# Shaping a minibinder against a bleomycin resistance protein

The target is a bleomycin resistance protein from Hyphomicrobiaceae, and the binder is a helical minibinder of 82 residues.

Target sequence: MRMTATPDFPFMRAMPVLDCSDMAATIAFWRDKLGFDGATWGEPPTFAIMQRGTASIAFALMPKNKVAVSRNWAAYLYVKDVDVLYAEYEALGVELPHPPETRVYNCREFVVDDPDGHIIAFGQVLNPDPLGPGLGNRVGRDRKTAPP

Starting binder: SRDILKRYLRYVLEERYPNFPGQADRVNRVVAKVLGNDPEEVMDLYAEAIGEVDDPDDRRRIAKFAVHYAEKNGVPADRVLQ

Predicted structure:
């Protein structure tokens, strides 16, 4: 057991697993609109892992009436330059209800809804504290005004 | 807008995306959209960006984006020859 944490020990990265109702539509959205690459399993696919940089998100096929969608953020993806990423998504025709906004917890962020309505947040930490209170663990509207 | 595209290109070069045709299609769609789908503006941007980058691998990658765009849009690629 290490007395001081490193960014890659004991955990290297997380991969959330989300339900999806239409695997082809989900893969196309994440690949063509969000710039992720992926691998699929099954014929036709019932599971996919989508990656871009160090971010990974998996999708498990579910009947539409059983897809679990949170009213909070399903994931918060930390990005190097949120304004550049926003410009990329805008040019690719992603529906973007609001431009990036700087929050009281010193993150500049925007959200995107995927085809099932999963809310995905993309955020840039604006100070040298890369994890900020609450940014890595929770997704939801109640949290976006909450840090002390 | 040309400043955001310069930042975007540096971002793209840092990513080192392994699927070149997929990256090139995406990057060229972004650059073209921001520049009003004007092929002269796109090729001007790429030529300018090549002139501002010293790393030979980075210059070659930008040149490959420009050539990919030029081939798909039927325009000359000669101004990105540096």
């Amino acid at each position: 057991m290490r007395m001081t944490a490193t960014p890659d020990f004991p955990f290297m990265r997380a991969m959330p697993v989300l339900d999806c109702s239409d695997m082809a539509a989900t893969i196309a959205f994440w690949r063509d609109k969000l710039g992720f690459d992926g691998a699929t399993w099954g014929e036709p696919p019932t599971f996919a892992i989508m990656q871009r940089g160090t971010a990974s998100i998996a999708f498990a096929l579910m009947p539409k009436n059983k897809v679990a969608v949170s009213r909070n953020w399903a994931a918060y993806l930390y990005v190097k330059d949120v304004d550049v990423l926003y410009a990329e998504y805008e040019a690719l025709g992603v529906e973007l209800p609001h431009p990036p906004e700087t929050r009281v917890y010193n993150c500049r962020e925007f959200v995107v809804d995927d085809p099932d309505g999963h809310i995905i947040a993309f955020g840039q930490v604006l100070n040298p504290d890369p994890l900020g209170p609450g940014l890595g663990n929770r997704v939801g509207r109640d949290r976006k005004t909450a840090p002390p | 807008s040309r400043d955001i595209l310069k930042r975007y290109l540096r971002y793209v070069l840092e990513e080192r995306y392994p699927n070149f045709p997929g990256q090139a299609d995406r990057v060229n769609r972004v650059v073209a959209k921001v520049l009003g789908n004007d092929p002269e503006e796109v090729m001007d941007l790429y030529a300018e960006a090549i002139g501002e980058v010293d790393d030979p691998d980075d210059r070659r990658r930008i040149a490959k984006f420009a050539v990919h765009y030029a081939e798909k849009n039927g325009v000359p690629a000669d101004r990105v020859l540096q």

The site centres on a target helix bearing Val84, Glu88, Ala91 and Leu92, with Asp81 in the preceding loop. Alongside lie the stretch from Arg31 to Asp37 and a strand carrying Arg52, so nonpolar patches sit among charges of both signs. The binder approaches with its first two helices.

All structures and outcomes here are computed, and none is measured. Each trial is made on the running best and compared with it.

## 1. Y17S

With Y17S, the predicted affinity of the binder for the target rises. The binder's loop residue Tyr17 only grazes target Gly35, Phe36 and Asp37, and serine keeps just a faint contact with Asp37. However, binder Asn19 now packs against Asp37 and hydrogen-bonds to it, while binder Arg26 bonds to the Gly35 backbone. Removing the ring may let these neighbours settle closer. The replacement is carried forward.

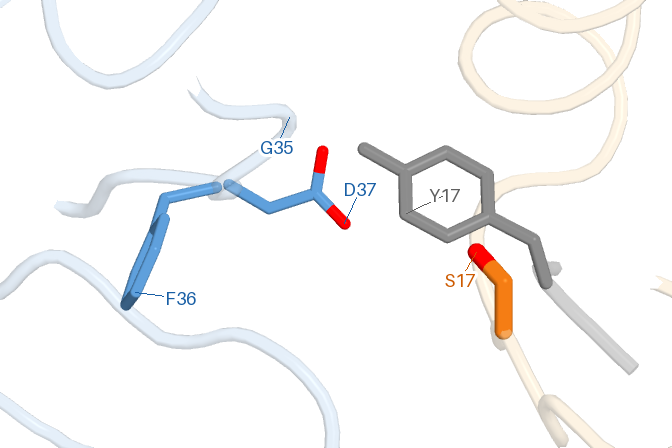
Y17S beside target Gly35, Phe36 and Asp37, with the old side chain gray, the new one orange and target residues blue. Dashes in these pictures mark polar contacts in a single prediction; a bond that most other predictions lack is treated as absent in the text.

## 2. G22R and V34I

If G22R and V34I are applied, binding is expected to go up. Neither original residue, both in helix 2, holds a steady contact. Arg22 lies against target Arg31 and forms a salt bridge with Asp37, while Ile34 brushes Ala91.

Elsewhere in the binder, Asn19 releases Asp37, Ile4 meets target Val84, and Arg26 shifts its backbone bonding from Gly35 to target Asp32 and Lys33. The gain cannot be assigned to either replacement, and both are kept.

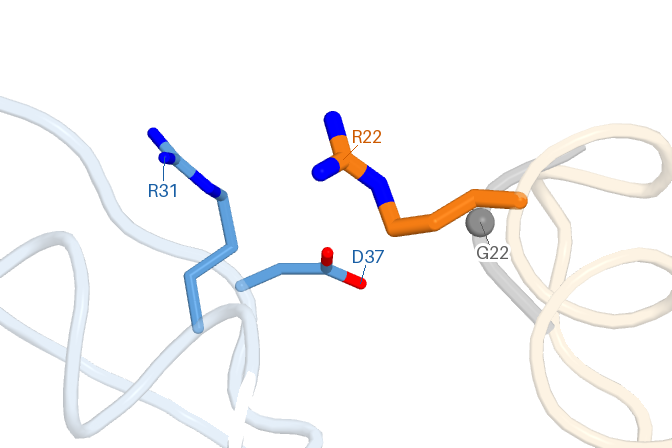
G22R with target Arg31 and Asp37.

## 3. R26G and V30L

Built from the running best, the R26G and V30L variant is predicted to be a far weaker binder. Besides its backbone bonds, Arg26 in helix 2 pairs with target Glu88 and rests on Gly35 and Leu92, despite the nearby positive charge of Arg52. A turn along, binder Val30 fits against Glu88, Ala91 and Leu92.

The variant has no reliably modelled placement. Glycine removes a well-connected side chain and leucine may crowd the surface, but their effects cannot be separated. Both are dropped.

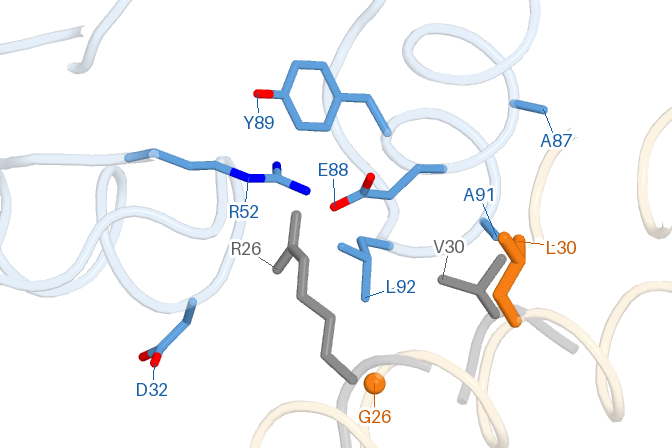
R26G and V30L with target Asp32, Arg52, Glu88, Ala91, Leu92 and neighbours.

## 4. Y11V

Taken alone, Y11V is predicted to bind about as tightly as the running best. Tyr11, in helix 1, rests on target Asp81 and Val84, and valine retains only Val84. A small nonpolar group appears to serve as well as the ring. The running best is unchanged.

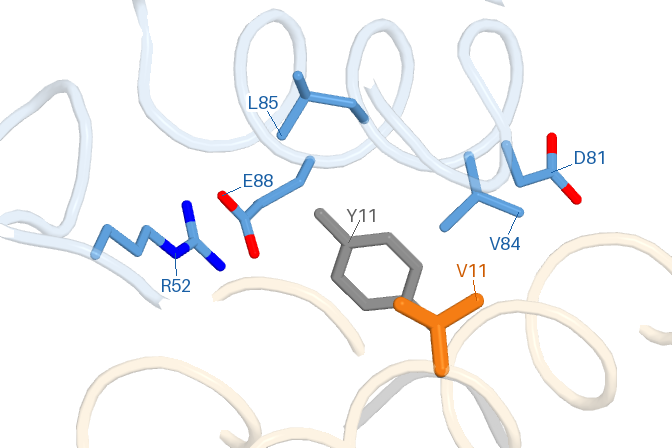
Y11V with target Arg52, Asp81, Val84, Leu85 and Glu88.

## 5. E15S and R22D

Together, E15S and R22D seem not to matter for predicted binding. Binder Glu15, in helix 1, gives up its salt bridge with target Arg52, and Arg22 its contacts with Arg31 and Asp37. Neither new residue engages the target, and Arg26 leaves Gly35.

Meanwhile, binder Ile4 reaches target Asp83 and Tyr11 reaches Lys80. Either these contacts compensate or the lost bridges contribute little, as is common for ion pairs exposed to water. The pair is not adopted.

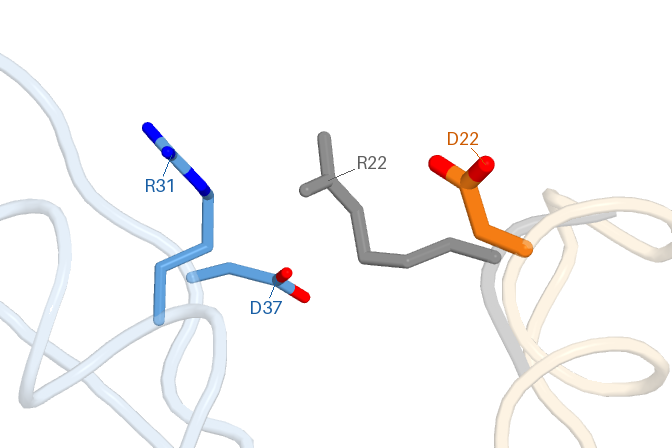
R22D with target Arg31 and Asp37.

## 6. N37G and H68R

Should the binder carry N37G and H68R, its computed affinity rises. Position 37 lies in a binder loop and position 68 in helix 4, and neither has a steady target contact before or after. The contacts do not explain the gain, though an effect on the binder's own fold is possible. This variant becomes the running best.

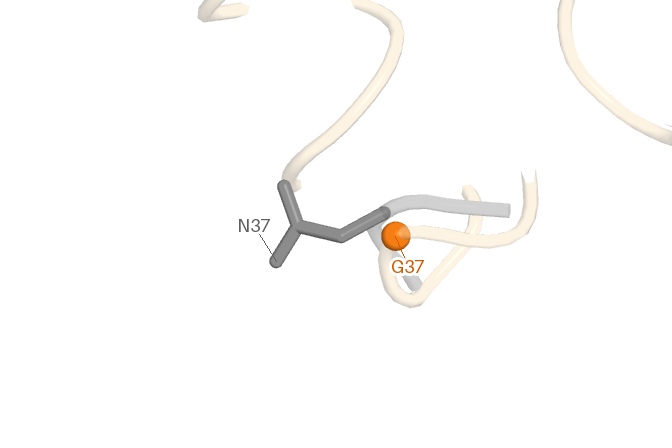
N37G, with no target residue close enough to be drawn.

## 7. R29K and D54E

With R29K and D54E, predicted affinity stays about where it was. Lysine in helix 2 lies against target Leu92 as arginine does, presumably through the hydrocarbon stem they share. Binder loop position 54 remains out of contact. Neither replacement is retained.

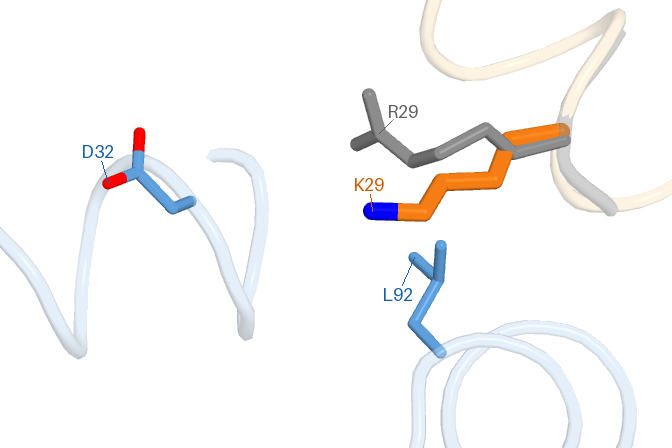
R29K with target Asp32 and Leu92.

## 8. Y11V and R29K

If Y11V and R29K are combined, binding is expected to stay flat. Tyr11 now rests only on target Val84, and valine merely skims that residue and Asp81. Lys29 preserves the Leu92 contact, and binder Ile4 adds one with Ala87. Close packing at position 11 appears dispensable. The running best stands.

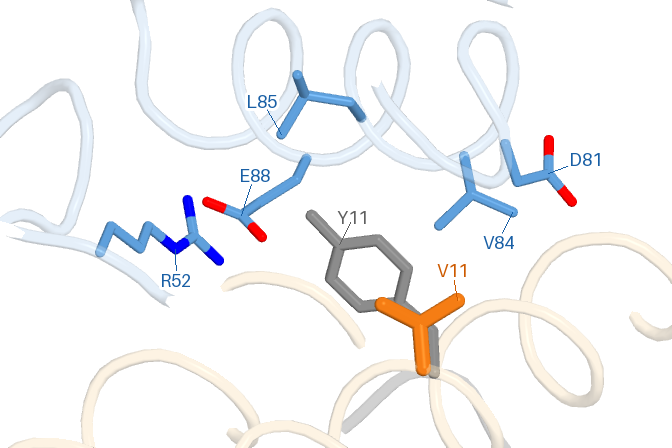
Y11V with target Arg52, Asp81, Val84, Leu85 and Glu88.

## 9. R29K

The single R29K variant is modelled as neither stronger nor weaker. Contact with target Leu92 again survives, which suggests that either long, basic side chain serves here. Arg29 stays.

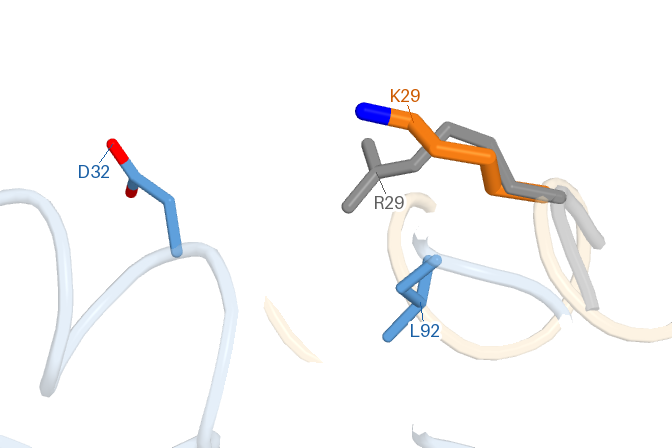
R29K with target Asp32 and Leu92.

## 10. R7Q and K33Y

The variant with R7Q and K33Y is predicted to bind far less tightly than the running best. Arg7, in helix 1, forms a salt bridge with target Asp81 and lies across Val84. Neutral glutamine keeps only the packing. In helix 2, tyrosine contacts Ala91 as binder Lys33 does, but Arg26 loses its backbone bonds and Ile34 leaves Ala91.

Binder Tyr8 gains a hydrogen bond to Glu88, and Tyr11 bonds to Asp81 and meets Lys80, apparently without making up the loss. Either replacement could be responsible, and both are discarded.

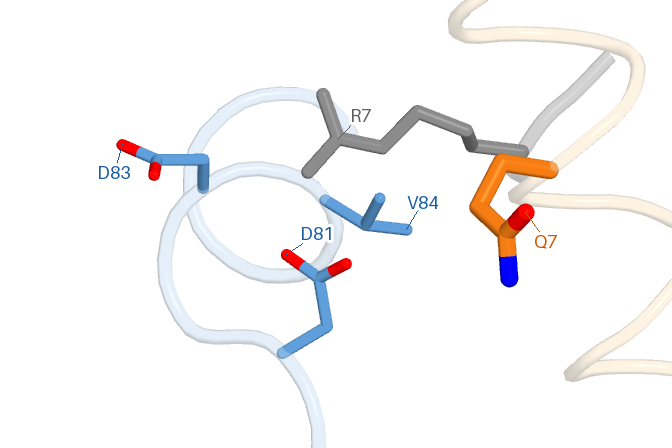
R7Q with target Asp81, Asp83 and Val84.

## 11. D3E and Y11T

D3E and Y11T appear to make little difference to predicted binding. Position 3 in helix 1 has no steady contact with either acid, and threonine only grazes target Val84, where Tyr11 packs. Position 11 again seems tolerant of a smaller residue. Neither replacement is carried forward.

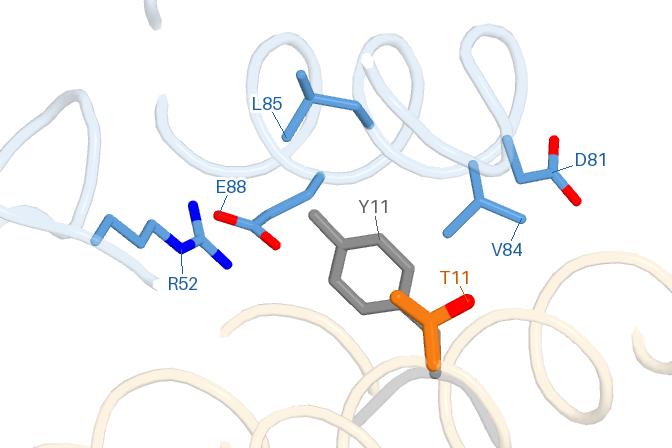
Y11T with target Arg52, Asp81, Val84, Leu85 and Glu88.

## 12. R7D

Should the binder carry R7D, its predicted affinity falls. The salt bridge with target Asp81 disappears, and the short aspartate scarcely reaches Val84. It also brings negative charge toward an acidic patch. This isolated replacement suggests that arginine suits the position in both charge and length, and Arg7 is retained.

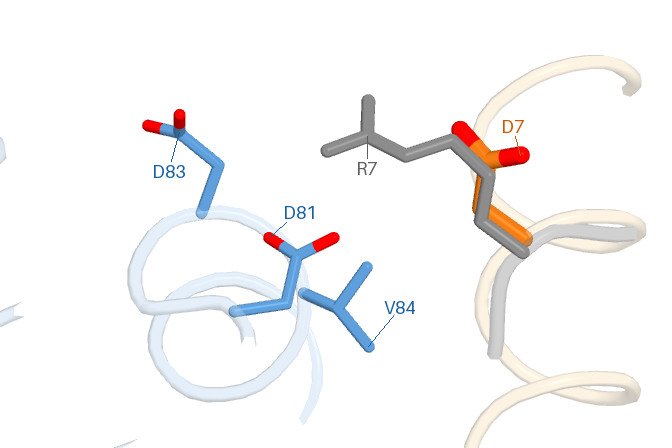
R7D with target Asp81, Asp83 and Val84.

## 13. E15D and R29M

With E15D and R29M, the computed affinity falls. Aspartate still pairs with target Arg52, and methionine still lies on Leu92. Only binder Ile34 loses a contact, with Ala91. These contacts offer little explanation and single out neither replacement. Both are set aside.

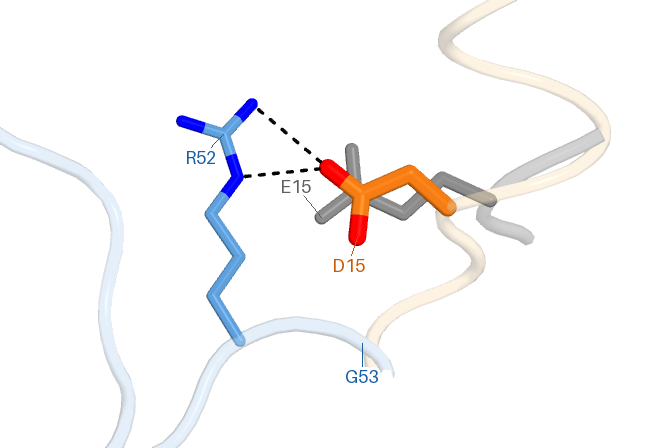
E15D with target Arg52 and Gly53.

## 14. Y11Q and R26K

If Y11Q and R26K are applied, binding is expected to drop sharply. Gln11 trades packing on target Val84 for a hydrogen bond to Glu88. Lys26 keeps the Glu88 salt bridge and the Leu92 contact, still near Arg52, but loses Gly35 and the backbone bonds to Asp32 and Lys33. Binder Ile4 gains Asp83, while Ile34 loses Ala91.

Lysine's amine cannot spread hydrogen bonds as arginine's broad guanidinium group can. That is a plausible cause, although Gln11 may contribute. The pair is not kept.

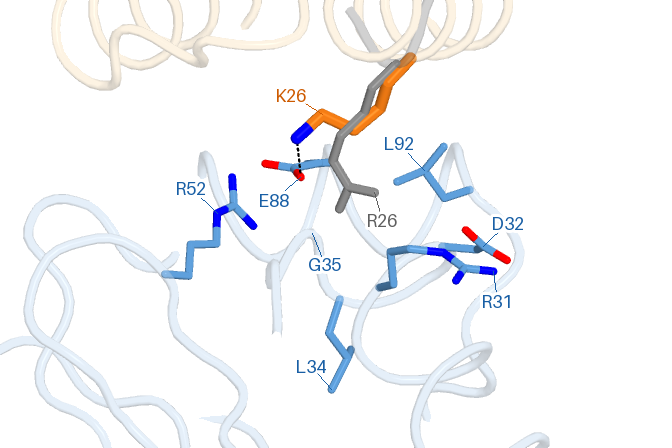
R26K with target Asp32, Gly35, Arg52, Glu88, Leu92 and neighbours.

## 15. K33F

Built from the running best, the K33F variant is predicted to be the weaker binder. Phenylalanine maintains the contact with target Ala91, and binder Tyr8 gains a hydrogen bond to Glu88. Yet Arg26 loses its backbone bonds, as it does in the variant containing Tyr33. A ring here may shift how helix 2 sits, and it also removes a positive charge facing an acid-rich helix. The binder keeps Lys33.

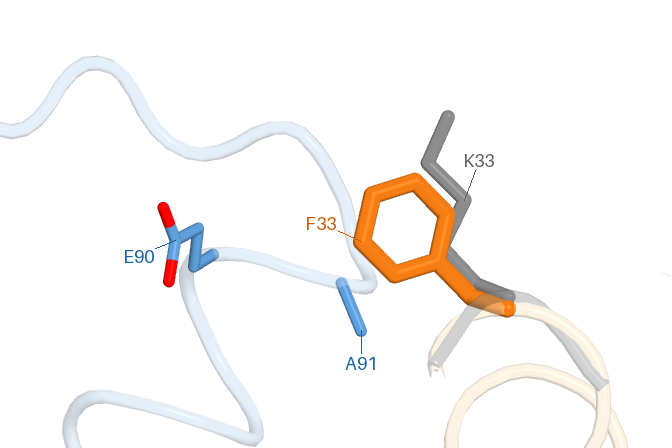
K33F with target Glu90 and Ala91.

## 16. Y8K and R26H

Taken together, Y8K and R26H are predicted to bind much less tightly than the running best. Tyr8, in helix 1, normally covers target Val84 and Glu88. Neither Lys8 nor His26 holds a steady contact, and the binder adopts a different pose. Losing support on both helices probably unseats it, though the share of each is unknown. Both replacements are dropped.

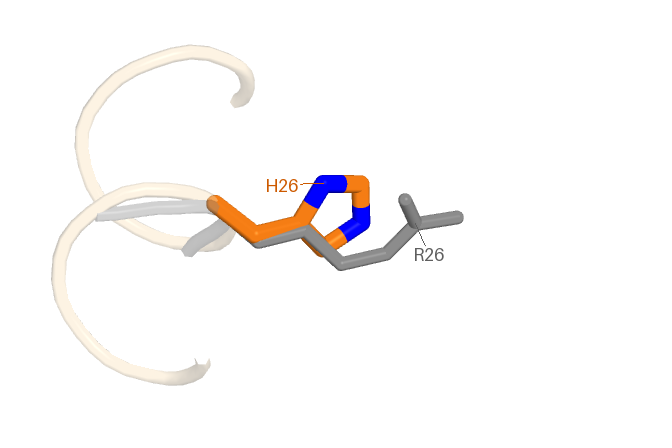
R26H, with the old binder laid onto the new pose and no target residue close enough to be drawn.

## 17. I4Q and K33I

I4Q and K33I seem to hurt predicted binding severely. Polar glutamine in helix 1 abandons the nonpolar contact of Ile4 with target Val84. Ile33 still meets Ala91, but binder Val30 no longer does. Tyr8 gains a hydrogen bond to Glu88, and Arg26 packs on that same residue. Poorer coverage of the nonpolar patches may explain the decline, with neither replacement isolated. The running best remains.

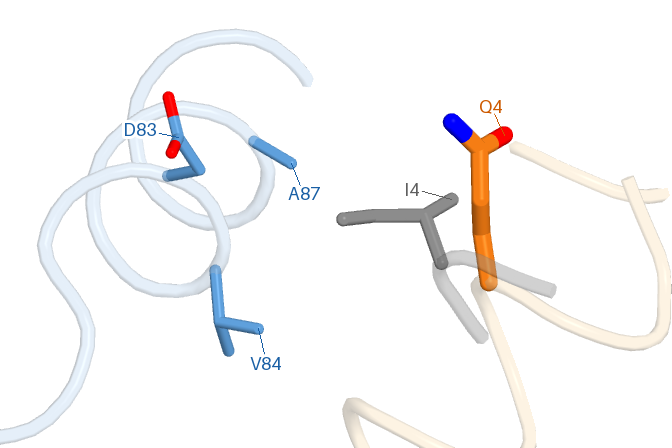
I4Q with target Asp83, Val84 and Ala87.

## 18. R26L

Should the binder carry R26L, its predicted affinity falls steeply. Leucine packs against target Glu88 and Leu92 but can supply neither the salt bridge nor the backbone bonds. Binder Arg22 gains bonds to the backbone of Gly35 and Phe36, and Tyr8 bonds to Glu88, without rescuing the variant. This single replacement indicates that packing alone is insufficient at position 26, and Arg26 stays.

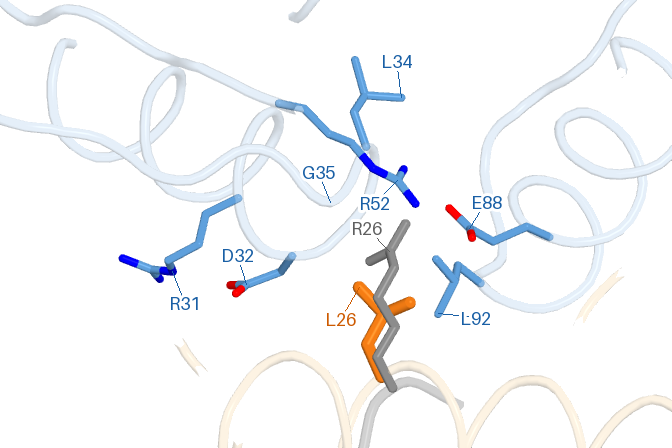
R26L with target Asp32, Gly35, Arg52, Glu88, Leu92 and neighbours.

## What the target wants from a binder

The overall best is the design from trial 6, carrying Y17S, G22R, V34I, N37G and H68R. It is predicted to bind far better than the starting design, and its interface is modelled with confidence.

Final binder: SRDILKRYLRYVLEERSPNFPRQADRVNRVVAKILGGDPEEVMDLYAEAIGEVDDPDDRRRIAKFAVRYAEKNGVPADRVLQ

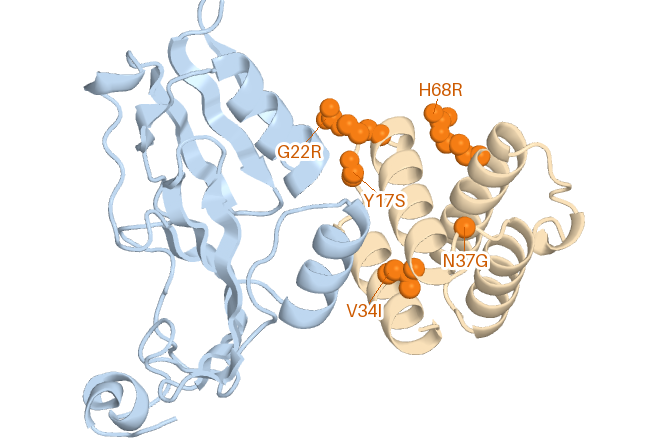
The whole final complex, with the target pale blue, the binder pale orange and side chains that differ from the start as orange spheres.

Above all, the predictions favor arginine at binder position 26, where it joins target Glu88 to the backbone of Asp32 and Lys33 while resting on Gly35 and Leu92. Every variant lacking it fares far worse, even the one with lysine. They also favor arginine at position 7, which pairs with Asp81 and covers Val84.

Around these anchors, the favored design places Ile4 and Tyr8 on target Val84, and Val30 and Ile34 on the Ala91 end of the helix, although none of these is tested alone. Lysine is preferred at binder position 33, and arginine or lysine serves at 29. Small residues at 17 and 37 and arginines at 22 and 68 accompany predicted gains. Position 11 accepts valine or threonine, and the salt bridges from 15 and 22 can be given up together at little predicted cost.

The predictions argue against an acid at position 7, a ring at 33 and any loss of the guanidinium group at 26. Additional hydrogen bonds elsewhere, such as that from binder Tyr8 to target Glu88, do not appear to compensate for disturbing the anchors.